Designing a minibinder against an Enterobacterales prophage protein

The starting design is a 67-residue, three-helix minibinder set against a prophage protein from Enterobacterales. All structures and binding effects described here are computed, not measured.

Target sequence: MRIYPVSAKRAAEIERLTHKSPIYVWQRLLTYLLDRHYGLTLNDTPFGDDDAIQECIDAGDALVDALNEVAEDCDLERTDNRGKSLQPVSPLLTPADIRNAQNAMGLEGSNNILIISGQSSARS

Starting binder: PTKEEKNARIYGVKTLERNIPVARERIARARAAGDAFGLSQMQKLFDKYKKHPPEAIAYEARERAAQ

Here is the predicted structure of the unmutated complex.
Amino acid sequence: MRIYPVSAKRAAEIERLTHKSPIYVWQRLLTYLLDRHYGLTLNDTPFGDDDAIQECIDAGDALVDALNEVAEDCDLERTDNRGKSLQPVSPLLTPADIRNAQNAMGLEGSNNILIISGQSSARS
Amino acid sequence: PTKEEKNARIYGVKTLERNIPVARERIARARAAGDAFGLSQMQKLFDKYKKHPPEAIAYEARERAAQ
Repeated sequence: MRIYPVSAKRAAEIERLTHKSPIYVWQRLLTYLLDRHYGLTLNDTPFGDDDAIQECIDAGDALVDALNEVAEDCDLERTDNRGKSLQPVSPLLTPADIRNAQNAMGLEGSNNILIISGQSSARS
Repeated sequence: PTKEEKNARIYGVKTLERNIPVARERIARARAAGDAFGLSQMQKLFDKYKKHPPEAIAYEARERAAQ
């Protein structure tokens, strides 16, 4: 039995051609997440430096892990937990927060997911 | 990666030099505006940035030389 998944190959090629800059995707999502959940701008954090973002991407870091590292290190407080938390308050973002940010920014495509998921193409 | 490797990427020399004055200004603005939450958040960031002194730079240099 032969199977010719022509549409799968074409879909993958189209995704490659619509690829956005990894730094751009990180900047957009970090800006949204920082503003919505921490009341911060991108420039308030280390991620205002494009080189810091690029180094995280090159190292294969997931966006959520990079941001949570800062939130944990600085013991940041989330704006959306004010007045509702008993104790202790986790400063960390959840997978739902990431999905919401992608939807809000229109960045839910598969290429954008790969960019922020921390996968390294060199890891095989 | 180790925690030290992640910190070196996130809190590099250029980043710290840029972000310390930014944080100082944001603290001043938050205080003047009566923004208690913003003040608290920026104070936390500023305190972290001050903890990464030139020793972190020297650590990064030793890591490079050890390769």

The binder sits on an acidic surface broken by hydrophobic patches. Its K3, R9, K14 and R26 form salt bridges with target carboxylates, while its I10, Y11, T15 and Y49 gather around target P46. Binder helix 3 lays F37, Q41, K44, L45 and K48 along the target stretch from D73 to T79. Each variant edits the best binder so far, called the baseline.

1. N7R and E63K replace an asparagine that grazes target E69 and D73 and a glutamate with no lasting contact. Due to these edits, the predicted interaction is reinforced. R7 forms salt bridges with both acids, and K63 pairs with target E55. Better charge matching is the likely reason, though the two contributions cannot be separated. Both edits enter the baseline.

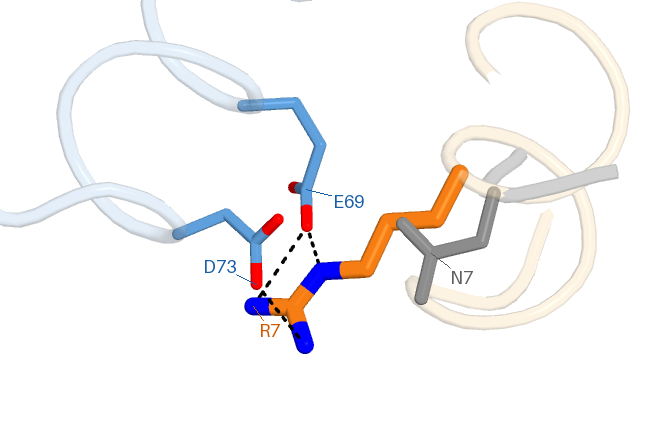
N7R beside target E69 and D73, with the old side chain in gray, the new one in orange and target residues in blue. Each close-up shows one of several predicted models, with close polar atoms joined by dashes; only those that persist from model to model count as bonds in the text.

2. I10R changes an isoleucine nestled among target P46, F47, A66, E69 and V70, and K48R a lysine touching target D73 and C74. Following these edits, the modelled complex is about equally stable. R10 retains P46 and V70 and pairs with E69, while R48 keeps only C74. New salt bridges may offset the lost contacts. The baseline stands.

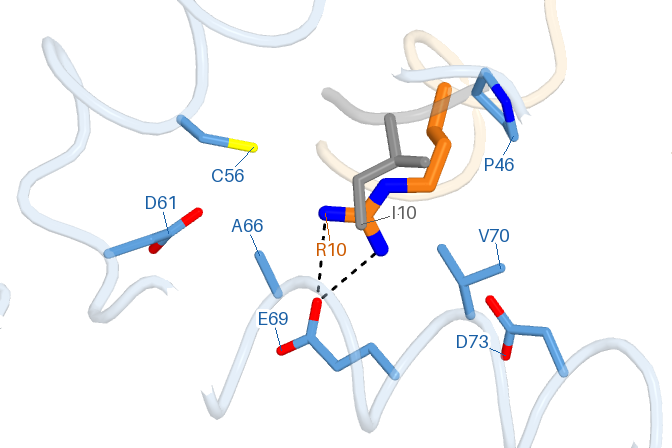
I10R among target P46, A66, E69 and V70.

3. K3Q replaces a lysine paired with target E69 and E72, and N19S an asparagine hydrogen-bonded to the backbone of target T45. When they are introduced, predicted binding is essentially unchanged. Q3 hydrogen-bonds to E69, and S19 only brushes the target, suggesting that neither original side chain is essential. The pair is not adopted.

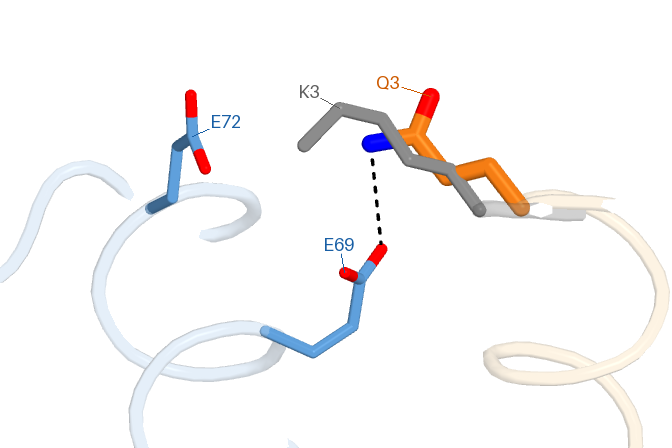
K3Q beside target E69 and E72.

4. K6H alters a lysine at the fringe of target D61 and E69. Q41F alters a glutamine hydrogen-bonded to the target backbone at Y38 and E77. According to the prediction, this variant binds far worse than the baseline, and it is discarded. It cannot be placed reliably, so its contacts are unknown. Q41F is the likelier cause, since a bulky phenyl ring cannot supply an amide's hydrogen bonds.

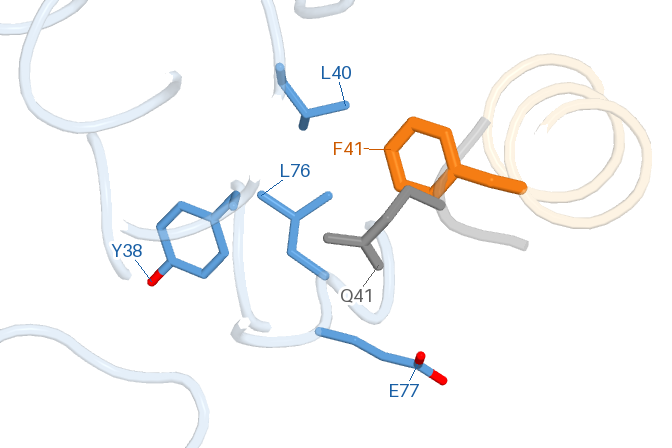
Q41F with target Y38, L40, L76 and E77.

5. K48N and H52R change two residues that both bond to target D73, the lysine also resting against target C74. The variant is predicted to associate more readily than the baseline. N48 keeps the C74 contact, and R52 takes over the salt bridge to D73. The charge may be better placed a helical turn along, although neither edit is tested alone. Both are carried forward.

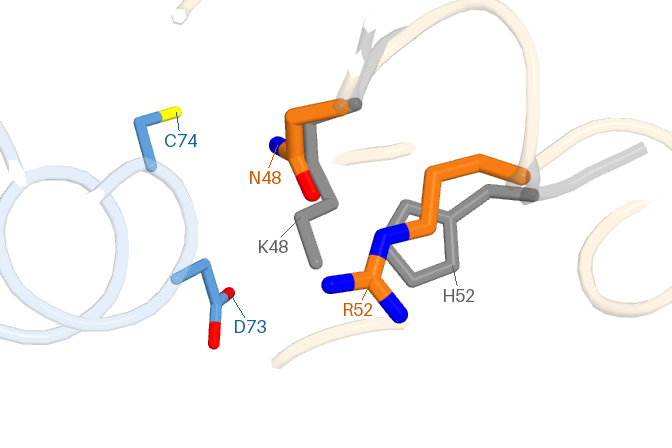
K48N and H52R beside target D73 and C74.

6. G12M adds a side chain to a loop position with no regular contact, and N48K restores lysine where asparagine touches target C74. Against the target, the pair makes for a worse predicted binder. M12 reaches target D51, A52 and E55, and K48 regains target D73, but binder R18 and N19 lose hydrogen bonds to the target backbone. Losing glycine's flexibility may shift helix 2. Neither edit is kept.

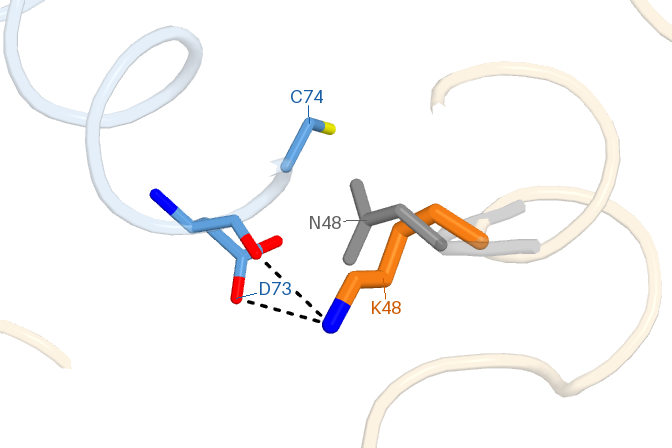
N48K beside target D73 and C74.

7. R26S shortens the arginine paired with target D44, and N48R lengthens the asparagine on target C74. Due to these edits, the computed interaction is undermined. S26 makes only a hydrogen bond to D44, and R48 gains a salt bridge to target D73 as binder R52 loses its own. That exchange may add nothing to compensate for the reduced contact at D44. The baseline stays.

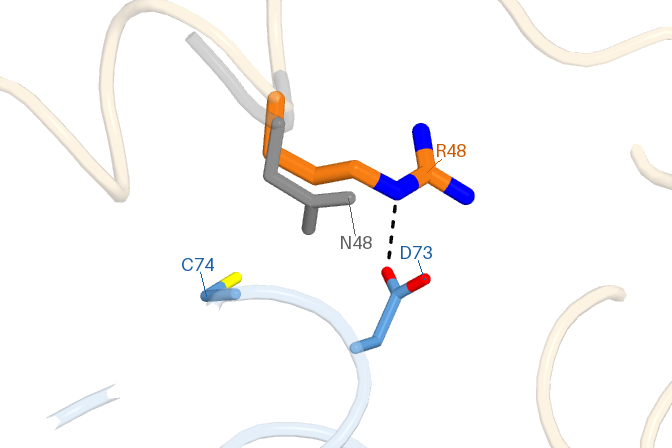
N48R beside target D73 and C74.

8. R26I and N48E change the same partners of target D44 and C74. Following these edits, the complex is predicted to be far less stable, and both are dropped. No dependable bound arrangement emerges. Isoleucine's side chain cannot hydrogen-bond to D44, and glutamate brings negative charge near target D73, so either could be responsible.

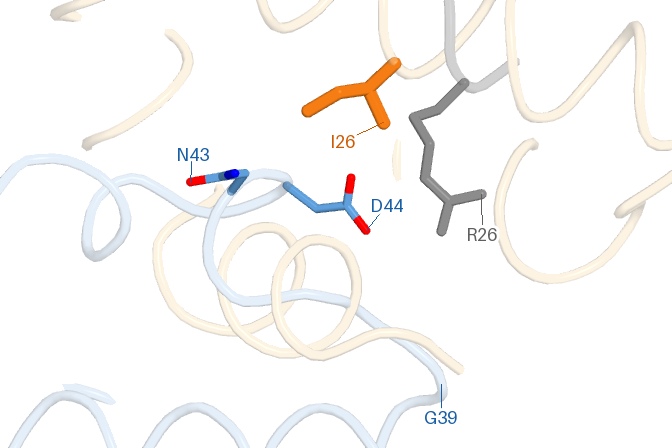
R26I, laid onto the earlier design's pose, near target G39, N43 and D44.

9. N19S replaces an asparagine now bonded to the target backbone at D44 and T45, and P53L a helix 3 proline with no persistent contact. When they are introduced, predicted binding is improved. S19 only skims target T45 and P46, and L53 has no steady partner, so the contacts do not explain the gain. Since N19S brought no benefit alongside K3Q, removing a helix-disrupting proline is a plausible cause. Both edits join the baseline.

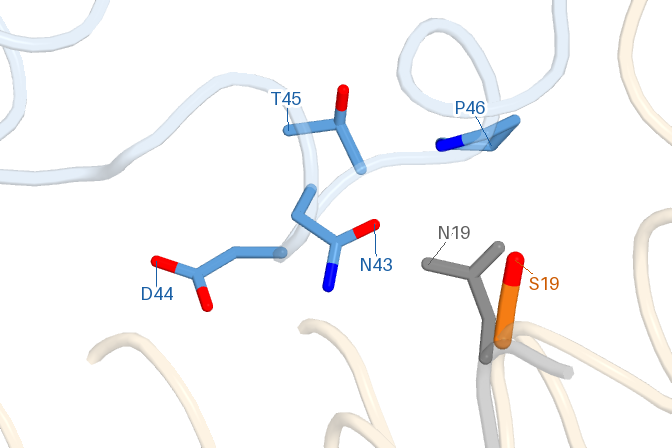
N19S near target N43, D44, T45 and P46.

10. T15I changes a threonine that touches target P46 and hydrogen-bonds to target D49. L45R changes a leucine seated against target L40, C74 and L76. According to the prediction, this variant binds far worse than the baseline, and it is set aside. Its position on the target is uncertain, but removing a bonding hydroxyl and pushing charge into a hydrophobic patch could both be costly.

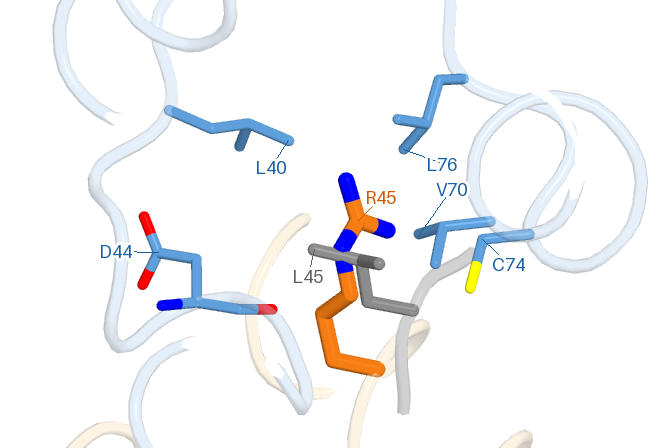
L45R among target L40, D44, V70, C74 and L76.

11. Y11S removes a ring that lies on target P46 and V70 and hydrogen-bonds to target D73. S19D changes the serine skimming target T45 and P46. The variant is expected to associate less readily than the baseline. S11 retains only P46, while D19 remains peripheral. Lost ring contacts and an added acid near an acidic surface are both plausible causes. Neither edit is retained.

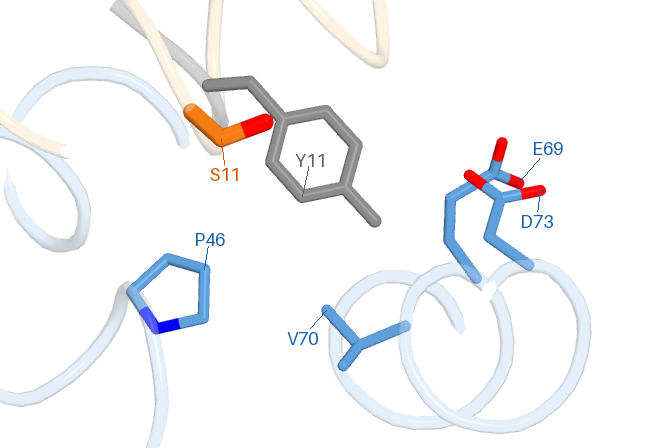
Y11S with target P46, E69, V70 and D73.

12. K6L replaces a lysine that scarcely reaches target E69, and R26T the arginine paired with target D44. Against the target, they make for an essentially unchanged binder in the prediction. L6 settles against target D61, D65, A66 and E69, and T26 hydrogen-bonds to D44. The salt bridge thus seems replaceable here, perhaps because the new packing compensates. The baseline stands.

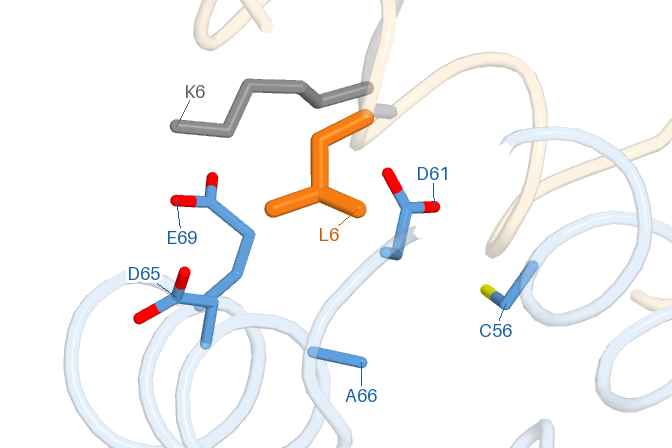
K6L beside target D61, D65, A66 and E69.

13. F37Y adds a hydroxyl to the ring lying on target E77, T79 and R82. R52Y replaces an arginine that now only grazes target D73. With these edits, the predicted interaction is about as strong as before. Y37 keeps the ring's contacts and bonds to the target backbone at Y38, E77 and T79, while Y52 stays marginal. Salt bridges lost by binder K3 and R7 may cancel any gain. Neither edit is adopted.

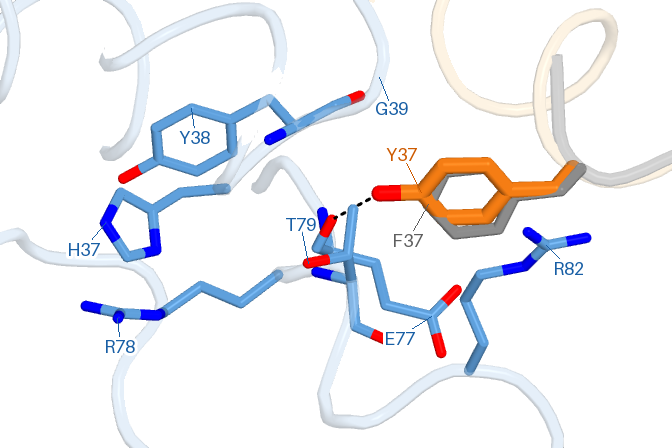
F37Y with target Y38, E77, T79 and R82.

14. K3Q and R7N remove two charges that between them pair with target E69, E72 and D73. Following these edits, the modelled complex is about equally stable. Q3 hydrogen-bonds to E69, N7 hardly reaches it, and binder R52 resumes its salt bridge to D73. Neighbouring charges may cover for one another, which cautions against crediting R7 alone for variant 1. The baseline is unchanged.

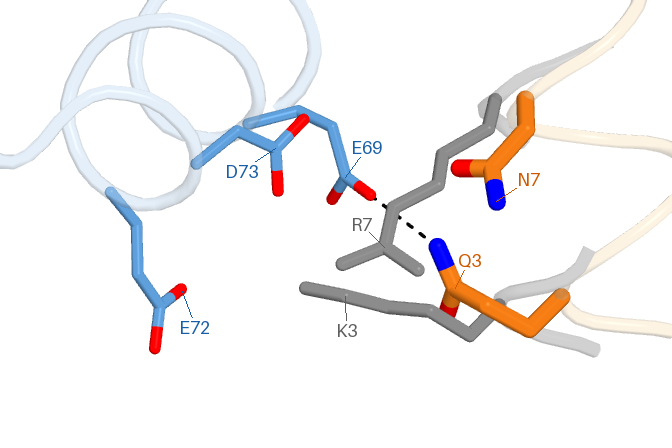
K3Q and R7N beside target E69, E72 and D73.

15. I10M changes the isoleucine in the patch around target P46, F47 and V70. Y49L changes a tyrosine that touches P46 and bonds to the backbone of target D44. When they are introduced, predicted binding is weakened. M10 keeps most of the patch but loses P46, and L49 keeps P46 but loses the hydrogen bond. Either loss could matter, though the tolerance of I10R in variant 2 points tentatively to Y49L. Both are dropped.

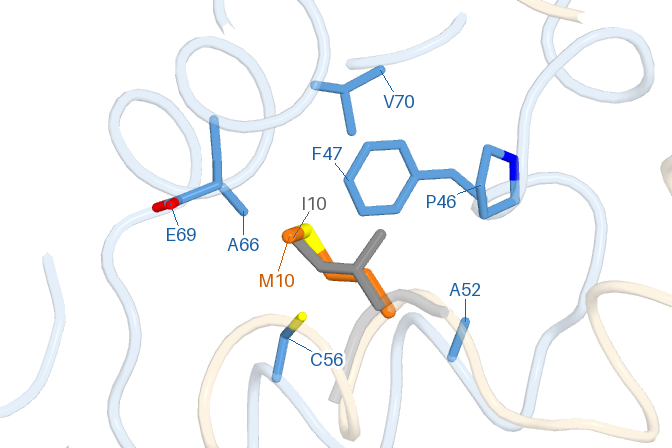
I10M among target P46, F47, A66, E69 and V70.

16. Y11I and F37Q remove two rings, one meeting target P46, V70 and D73, the other target E77, T79 and R82. According to the prediction, this variant binds far worse than the baseline. I11 holds only P46, and Q37 only T79. Neither replacement seems able to span the surface that an aromatic ring covers, and neither is kept.

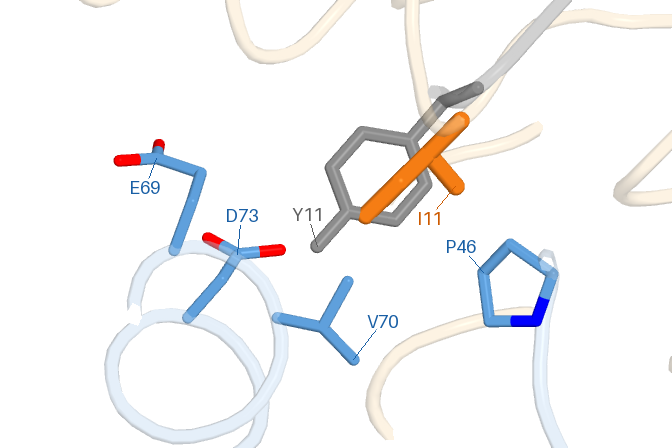
Y11I with target P46, E69, V70 and D73.

17. T2S changes a threonine with no stable contact, and L45M the leucine on target L40, C74 and L76. The variant is predicted to associate about as readily as the baseline, which stays in place. S2 remains uninvolved, while M45 keeps leucine's partners and adds target T45 and V70. The patch appears to accept another hydrophobic side chain of similar size.

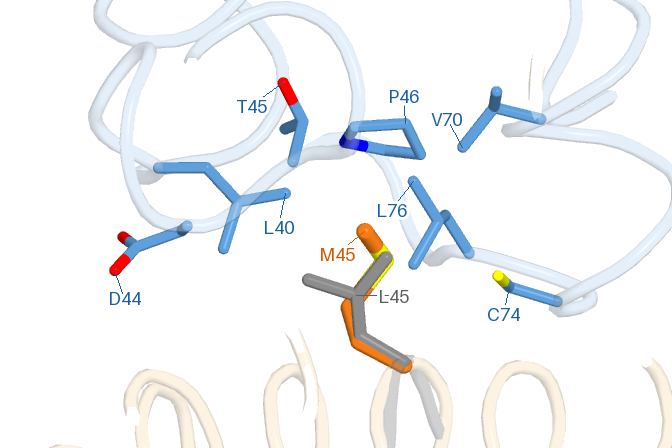
L45M among target L40, T45, V70, C74 and L76.

The best design overall is variant 9, which carries N7R, N19S, K48N, H52R, P53L and E63K. It is predicted to bind far better than the starting design, and its interface is modelled with confidence.

Final binder: PTKEEKRARIYGVKTLERSIPVARERIARARAAGDAFGLSQMQKLFDNYKKRLPEAIAYEARKRAAQ

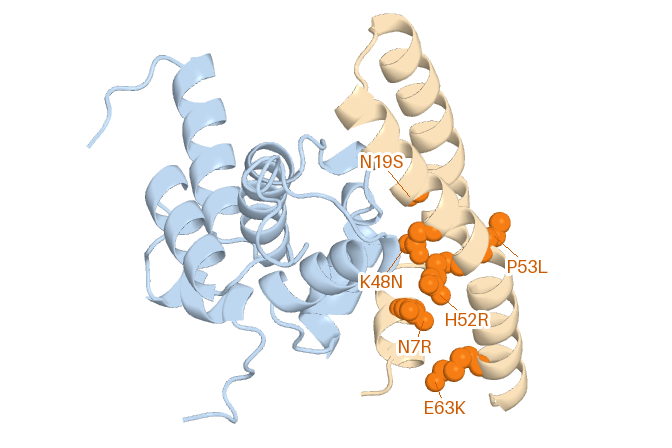
The whole final complex, with the target in pale blue, the binder in pale orange and side chains that differ from the start as orange spheres.

Because the edits come in pairs, lessons about single positions are inferences. The predictions favor a binder that covers the target's hydrophobic patches: I10, Y11 and Y49 around target P46, leucine or methionine at 45 against target L40, C74 and L76, and an aromatic ring at 37 beside target T79. They also favor keeping the hydrogen-bonding groups of binder T15, Q41 and Y49, which meet target D49 and the target backbone.

Around this core, the predictions favor positive or neutral polar side chains facing the target's acids, although individual salt bridges, such as those of binder K3 and R7, appear dispensable. The favored binder has a hydrogen-bond donor at 26 for target D44, asparagine at 48, glycine at 12 and leucine in place of proline at 53. The changes to avoid, on these predictions, are new acids at 19 or 48, charge at 45, hydrophobic replacements at 15, 26 or 41, and loss of the rings at 11, 37 or 49.